# Design review: a nanobody against a bacterial peroxiredoxin

Target peroxiredoxin sequence: MSGLFIVCLSGQREKLQFAAMTASVAAVSGTEVSVFISMNAFPFFIRGHGKEASAEGAMGEIMAQKNVLSFYQIFEQAVELGDAKVYACSMAMDIMEVKETELEGIVSGAMGLTRFLSDAEGAQILIF

Starting nanobody sequence: EVQLLESGGGEVQPGGSLRLSCAASGFTFSSATMSWYRQAPGKQREWVSTIFRKGFTTYAESVKGRFTISRDNAKNTLYLQMSSLRAEDTAVYYCAKLREDRGTSPDDEQSWGQGTLVTVKP

The two are predicted to dock like this:
């Protein structure tokens, strides 16, 4: 597989933003993009949960004051415009007892880390 | 039919406390993820807190440490205990149920209650 695989772990605004930007730019440019959501990034992809991440520092605070697209909106664009695939870590779902039916519509489904790593063999993997 | 009825709002002085309730019917409450939202005059509705079916809770940064979400599955009731209230907390507070179908409707609506007004005096 020659696509781009993105692991998104951080709950901090700056990292979430750049992960989303990376996914969107690559996917819209025609690269096959797979995004794996786990850890502190995971709750943002549960339906009904808030989408405001904490700022890590000044950049995140400035972004919150400006009218820029949020990381979540950018992931939506990556999926809708670039056909990026977003997967929720099945371990994170088990920990929080979240059902697949409770995930946001942009999430393609649950995936285990073993399957993700197998799918990513030989491809670029970025971790945020 | 999902029905959510909020109560417990009112006027309070800064630093005061209120407990909001949401009576739920028309669905299996114990199986549902439930949330509170609020909407201040002239602002968009914003997420406040979520409680998952097994009792895990998450909070918006603006309320963390001051608000506590809870549920009583025997009474089909969701609660929000608010303390250390500030003027910025003035809003209509809404109870919401997470829909499980991941929805195909544009309105993929969380089912909303009618809201209860909380006013924190200046």
């Amino acid at each position: 597989m020659s696509g781009l695989f993105i692991v998104c772990l951080s709950g901090q605004r700056e990292k979430l933003q750049f992960a989303a930007m990376t996914a969107s730019v690559a996917a819209v440019s025609g690269t096959e993009v797979s995004v794996f959501i786990s850890m502190n990034a995971f709750p943002f992809f549960i339906r009904g949960h808030g989408k405001e991440a904490s700022a890590e520092g000044a950049m995140g605070e400035i972004m919150a004051q400006k009218n820029v697209l949020s990381f979540y909106q950018i992931f939506e664009q990556a999926v809708e415009l670039g056909d990026a695939k977003v997967y929720a870590c099945s371990m994170a779902m088990d920990i929080m007892e979240v059902k697949e039916t409770e995930l946001e519509g942009i999430v393609s489904g649950a995936m285990g880390l073993t399957r993700f790593l197998s799918d990513a063999e030989g491809a670029q993997i970025l971790i945020f | 039919e999902v029905q959510l009825l909020e109560s417990g709002g009112g006027e309070v002085q800064p630093g005061g406390s209120l407990r909001l309730s949401c009576a739920a019917s028309g669905f299996t409450f114990s199986s549902a993820t439930m949330s509170w939202y609020r909407q201040a005059p002239g602002k968009q509705r914003e997420w406040v807190s979520t409680i998952f079916r097994k009792g895990f809770t998450t909070y918006a940064e603006s309320v963390k440490g001051r608000f506590t979400i809870s549920r009583d599955n025997a009474k089909n009731t969701l609660y929000l205990q608010m303390s250390s209230l500030r003027a910025e907390d003035t809003a209509v507070y809404y109870c919401a149920k997470l829909r499980e179908d991941r929805g195909t409707s544009p309105d993929d609506e969380q089912s909303w209650g009618q809201g209860t007004l909380v006013t924190v005096k200046p």

The site spans two main stretches of the target. One runs from Pro43 to Ser54 and includes a loop bearing Ile46, Arg47 and His49. The other, from Ile95 to Gly105, places hydrophobic Met96 and Val98 among charged Glu97, Lys99 and Glu102. The nanobody meets them with CDR2, CDR3 and part of its framework.

All structures and all shifts in binding described here come from computation, not experiment. Numbering is sequential along each chain and follows no antibody scheme. Each step makes one replacement in the incumbent, the best design so far, and is ranked against it.

## CDR2 and the neighbourhood of target Lys99

Step 1, E100Q in CDR3, ranks worse than the starting design. Binder Glu100 forms a salt bridge with target Lys99 and a backbone hydrogen bond to target Thr101, although it lies near the like charge of target Glu102. The glutamine variant has no reliable pose. Losing the attraction probably costs more than relieving the repulsion gains.

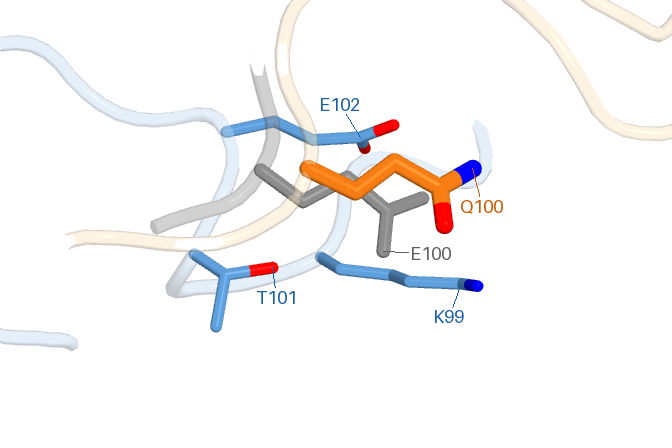
E100Q, with the old side chain gray, the new one orange, and target Lys99, Thr101 and Glu102 blue. Only one of the repeated predictions is pictured each time, with dashes for its possible hydrogen bonds; the text goes by what most predictions agree on, which may be fewer bonds.

Step 2 is F56Y in CDR2, and it also ranks worse. Binder Phe56 rests against target Met96, a good match of aromatic ring and thioether. The variant cannot be placed with confidence, so it is only an inference that the added hydroxyl suits this nonpolar contact poorly.

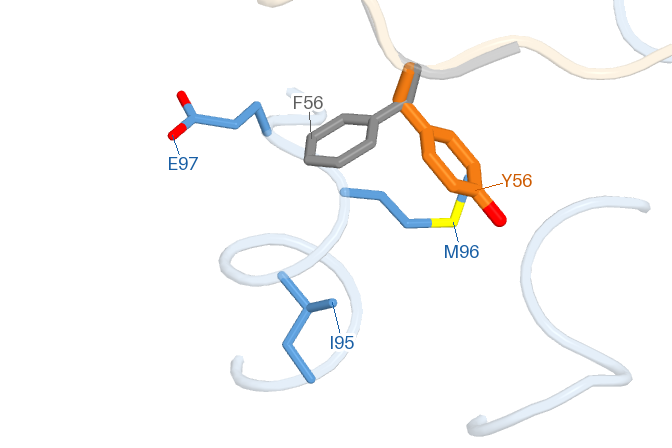
F56Y beside target Ile95, Met96 and Glu97.

With R53K in CDR2, step 3 ranks worse. Binder Arg53 hydrogen-bonds to the backbone of target Glu97, lies along target Lys99 despite their like charges, and pairs with target Glu102. Lysine keeps the charge but yields no dependable pose. Its single amine may be unable to serve two partners as the broad guanidinium group does.

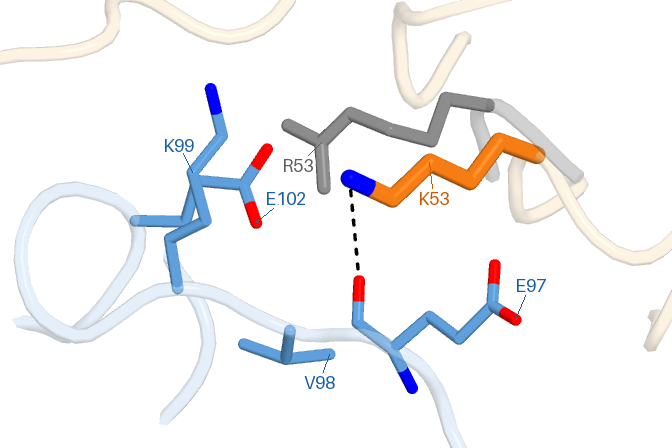
R53K among target Glu97, Val98, Lys99 and Glu102.

Step 4, E100D, leaves the ranking about the same. Aspartate keeps the salt bridge with target Lys99, while the backbone hydrogen bond to target Thr101 disappears and binder Arg102 loses touch with target Leu103. Read beside E100Q, this suggests that charge matters more here than length. The starting design remains the incumbent.

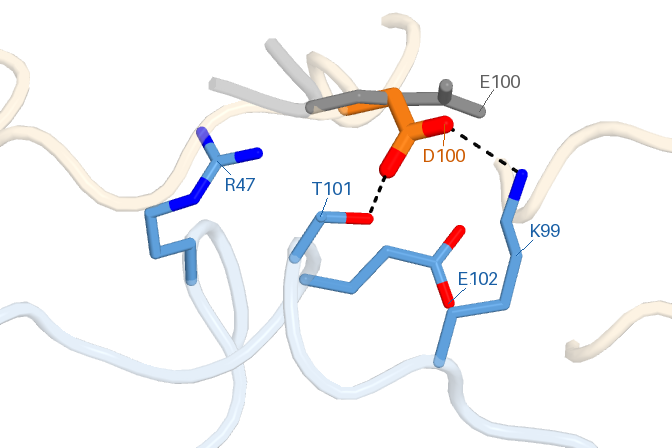
E100D with target Arg47, Lys99, Thr101 and Glu102.

## Around target Arg47 and His49

Step 5 makes R99W in CDR3, and the design ranks worse. Binder Arg99 hydrogen-bonds to target Arg47 through its main chain, which tryptophan could in principle also do. That contact does not explain the result, and the variant's placement is too uncertain to help.

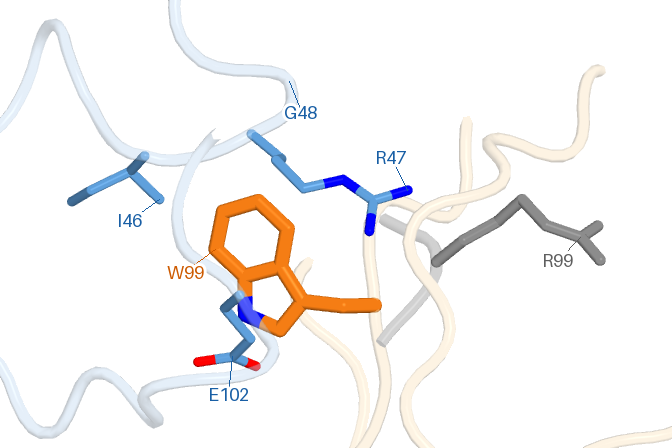
R99W laid onto the earlier design's pose, with target Ile46, Arg47, Gly48 and Glu102.

R102Y in CDR3, step 6, likewise ranks worse. Binder Arg102 lies against target Arg47, Thr101 and Leu103 and hydrogen-bonds to the backbone of target Glu104 and Val107. No trustworthy complex emerges for tyrosine, whose rigid ring may fit poorly where a flexible, positive side chain sits.

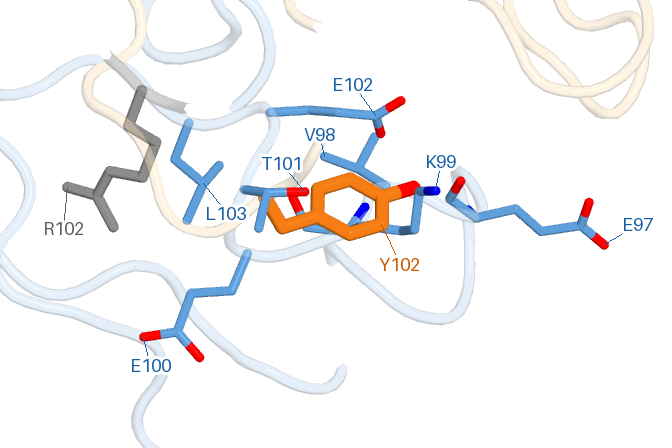
R102Y laid onto the earlier design's pose, with target residues Glu97 through Leu103.

Step 7, T58Q in CDR2, ranks worse than the incumbent. Binder Thr58 both touches target His49 and hydrogen-bonds to it. Glutamine is also polar, but it is plausibly too long for so close a partner. The variant's pose is too doubtful to confirm this.

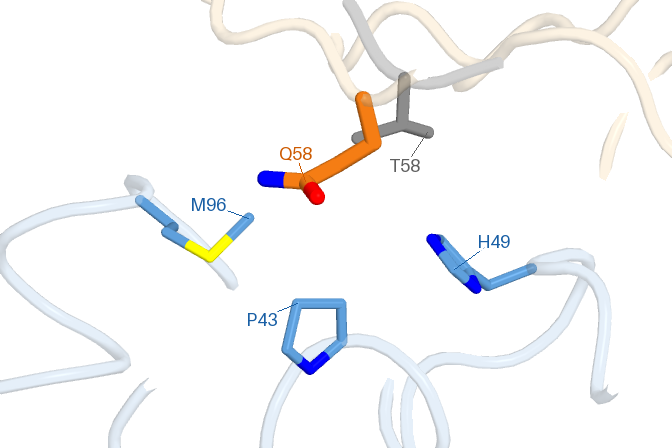
T58Q near target Pro43, His49 and Met96.

In step 8, G103W in CDR3 gives a worse ranking. Binder Gly103 only grazes target Arg47, and the tryptophan variant has no well-defined position on the target. The bulky indole may crowd this edge of the site or reshape the loop.

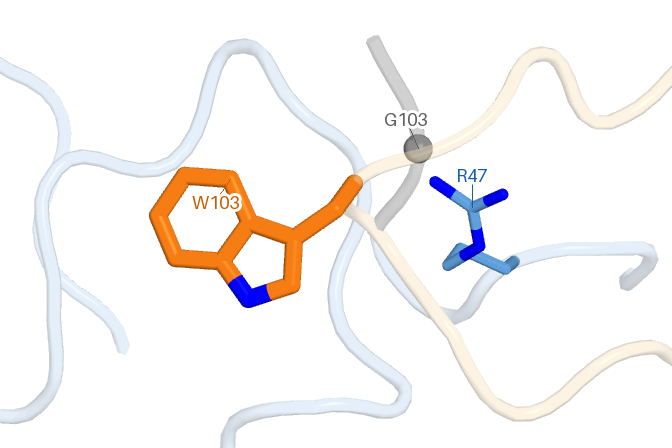
G103W next to target Arg47.

Step 9, R102K, ranks about level with the incumbent. Lysine gives up arginine's packing and its hydrogen bonds to the target backbone, retaining only a light touch on target Arg47. Binder Asp101 also loses its salt bridge to that residue. These contacts appear dispensable, and the contrast with tyrosine points to flexibility or positive charge as the useful property. The starting design is kept.

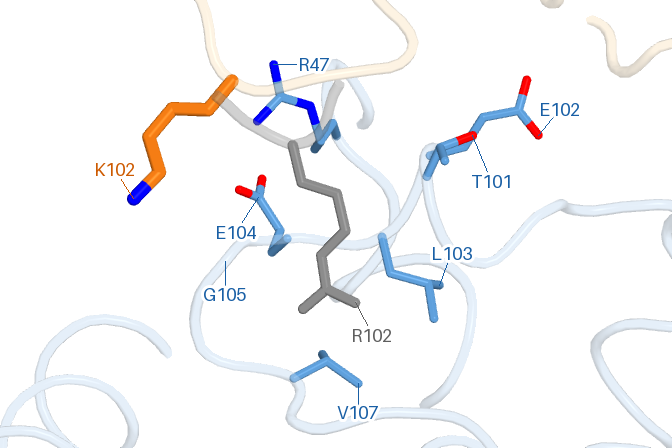
R102K with target Arg47, Thr101 through Gly105, and Val107.

## The Met96 patch and the CDR3 contact

Step 10 is K54V in CDR2, which ranks better. Binder Lys54 lies against target Glu97 and forms a salt bridge with it. Valine gives up the bridge but packs against both target Met96 and Glu97, and binder Asp101 gains a main-chain hydrogen bond with the backbone of target Thr101. Nonpolar contact may be worth more here than an ion pair that competes with water. K54V is carried forward.

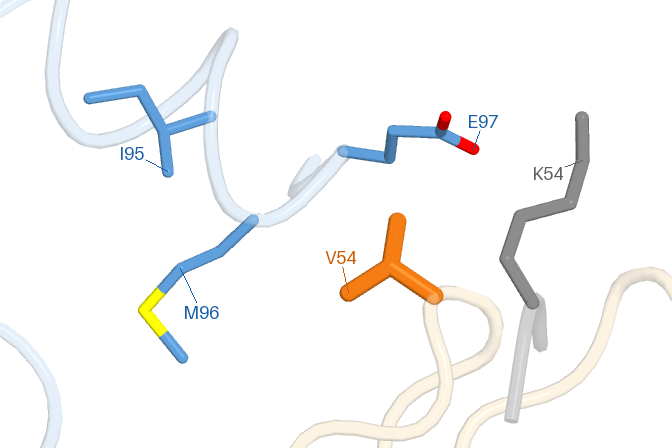
K54V beside target Ile95, Met96 and Glu97.

Step 11, D101E in CDR3, ranks far better. The backbone hydrogen bond between binder Asp101 and target Thr101 goes, and glutamate itself only brushes target Arg47. Nearby, binder Arg99 and Glu100 gain main-chain hydrogen bonds to target Arg47, while binder Arg102 comes close to its like charge. The longer side chain may help indirectly, by letting the loop settle differently. The incumbent is now K54V+D101E.

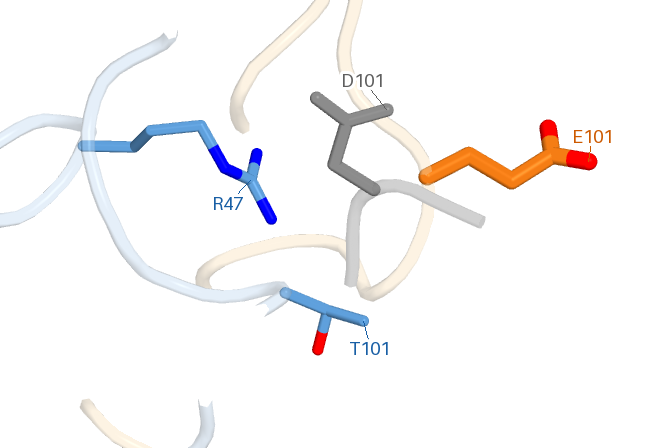
D101E with target Arg47 and Thr101.

## Between target Ile46 and Glu102

F52L in CDR2, step 12, ranks worse. In the incumbent, binder Phe52 covers target Ile46, His49 and Met96, whereas leucine reaches only Ile46. A new hydrogen bond from binder Thr50 to the backbone of target Gly48 does not compensate, and binder Glu109 moves near the like charge of target Glu104. The broad ring seems valuable because it spans both stretches of the site.

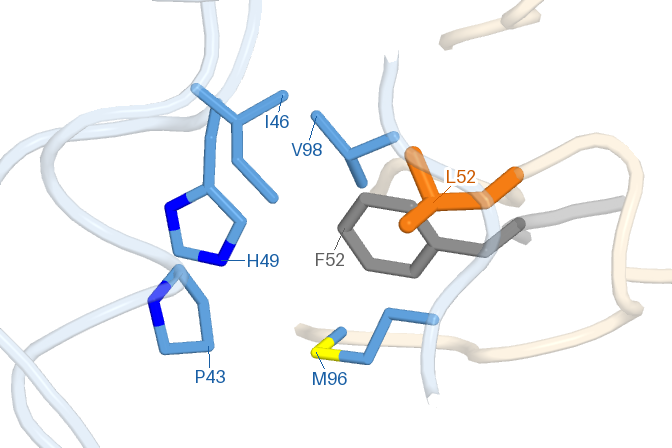
F52L among target Pro43, Ile46, His49, Met96 and Val98.

Step 13 makes L98D in CDR3 and ranks far worse. Binder Leu98 packs against target Arg47 and Glu102, while the aspartate variant has no credible pose. The likely cost is twofold: nonpolar surface is lost, and a carboxylate that is expensive to bury would sit beside target Glu102.

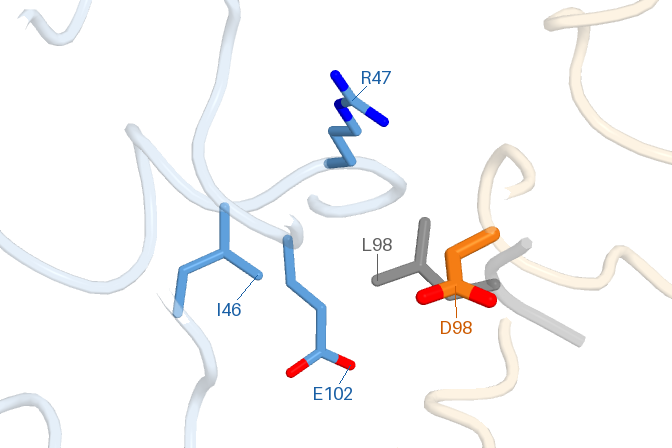
L98D with target Ile46, Arg47 and Glu102.

With T33I in CDR1, step 14 ranks better. Binder Thr33 makes only glancing contact with target Glu102. Isoleucine also reaches lightly toward target Ile46 and Val98, though binder Arg53 stops packing against target Glu97. The contacts are faint, but extra nonpolar bulk beside two hydrophobic residues is a plausible benefit. The incumbent becomes T33I+K54V+D101E.

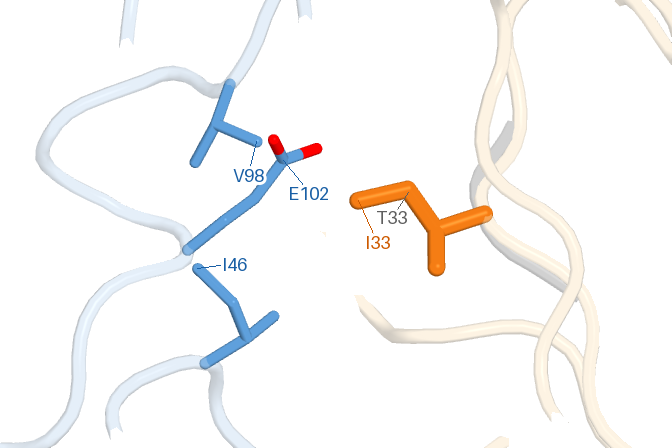
T33I facing target Ile46, Val98 and Glu102.

## The CDR3 rim and CDR1

Step 15, E101Q, makes no real difference to the ranking. Where glutamate skims target Arg47, glutamine packs against it and forms a backbone-to-backbone hydrogen bond with target Thr101. Binder Glu100 gains contacts, while binder Phe52 and Arg102 lose packing on target His49 and Arg47 respectively. Since glutamine matches glutamate and aspartate trails it, length seems to count more than charge. Binder Glu101 stays.

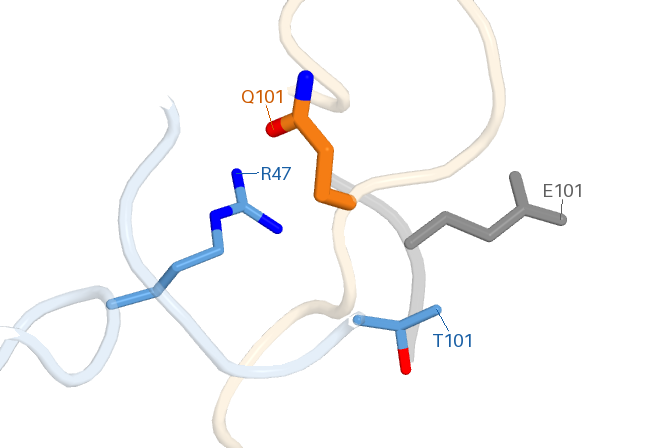
E101Q beside target Arg47 and Thr101.

Step 16, E100L, ranks worse. Leucine forfeits the salt bridge with target Lys99 and only skirts target Arg47, Thr101 and Glu102. Binder Arg102 also loses a hydrogen bond to the backbone of target Glu100. As with glutamine at this position, removing the negative charge appears to be the problem.

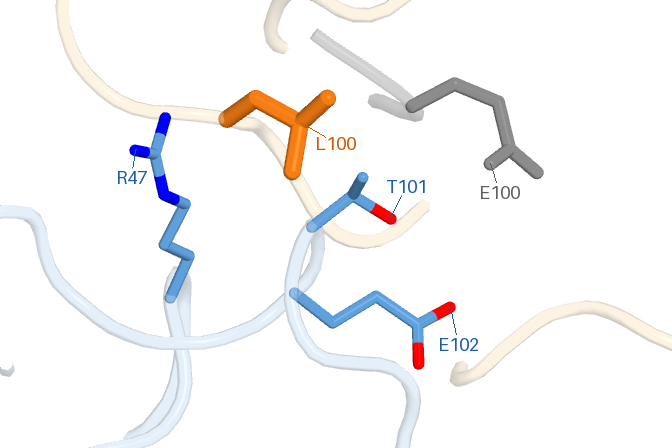
E100L, with the old binder laid onto the new pose, near target Arg47, Thr101 and Glu102.

In step 17, G103P ranks on a par with the incumbent. Proline presses more fully against target Arg47 than glycine does, and binder Glu101 and Glu109 gain backbone hydrogen bonds to it. Binder Arg102 shifts from target Arg47 to Thr101 and loses its bond to the backbone of target Glu100. Gains and losses may cancel, and glycine is retained.

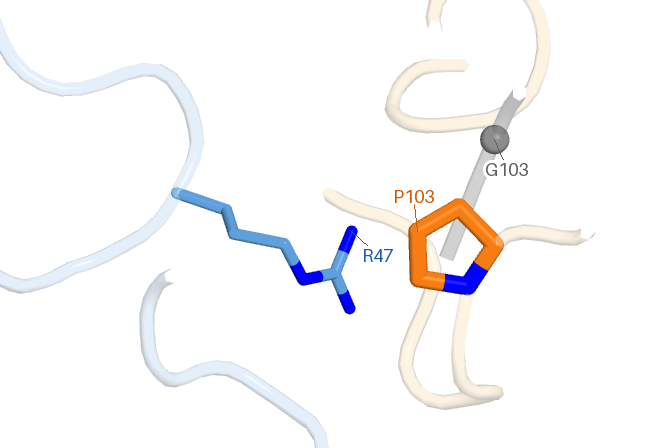
G103P next to target Arg47.

Step 18, I33L, ranks essentially the same. Leucine packs against target Glu102 in place of isoleucine's light contacts with target Ile46, Val98 and Glu102. Either aliphatic shape apparently serves, and the incumbent keeps isoleucine.

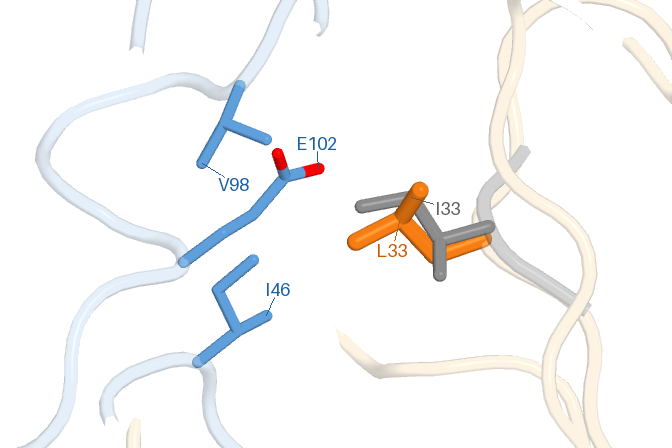
I33L facing target Ile46, Val98 and Glu102.

## The interface as a whole

The best design overall is T33I+K54V+D101E, which ranks far better than the start in predicted binding and has a confidently modelled interface.

Its sequence: EVQLLESGGGEVQPGGSLRLSCAASGFTFSSAIMSWYRQAPGKQREWVSTIFRVGFTTYAESVKGRFTISRDNAKNTLYLQMSSLRAEDTAVYYCAKLREERGTSPDDEQSWGQGTLVTVKP

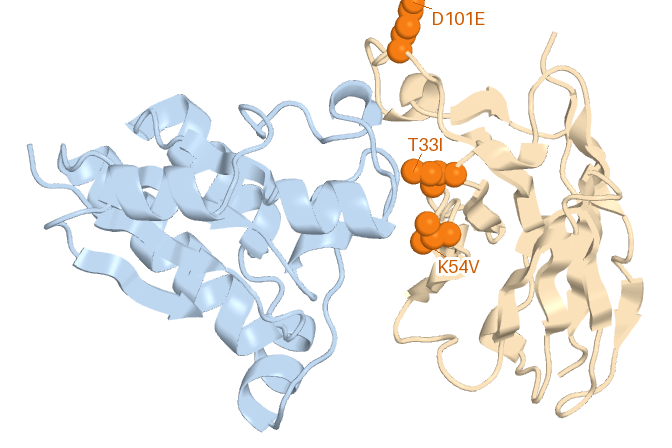
The whole final complex, with the target pale blue, the binder pale orange and the side chains that differ from the start as orange spheres.

The predictions favor a nonpolar centre on the binder: Phe52 across target Ile46, His49, Met96 and Val98, Phe56 and Val54 on target Met96, and Leu98 against target Arg47 and Glu102, with isoleucine or leucine at position 33. Framework Tyr37 and Trp47 hold target Gly48 to Gly50 in both the starting and final models, but neither is tested by replacement.

Around that centre, they favor binder Arg53 for target Glu102 and the backbone of target Glu97, binder Thr58 for target His49, and an acidic residue at binder position 100 for target Lys99. Further along CDR3, position 101 does best with glutamate or glutamine, 102 accepts arginine or lysine, and 103 accepts glycine or proline.

The clearest thing to avoid in the binder is aspartate at 98. The predictions also disfavor neutral residues at 100, leucine at 52, lysine at 53, tyrosine at 56, glutamine at 58, and the large aromatics tried at 99, 102 and 103.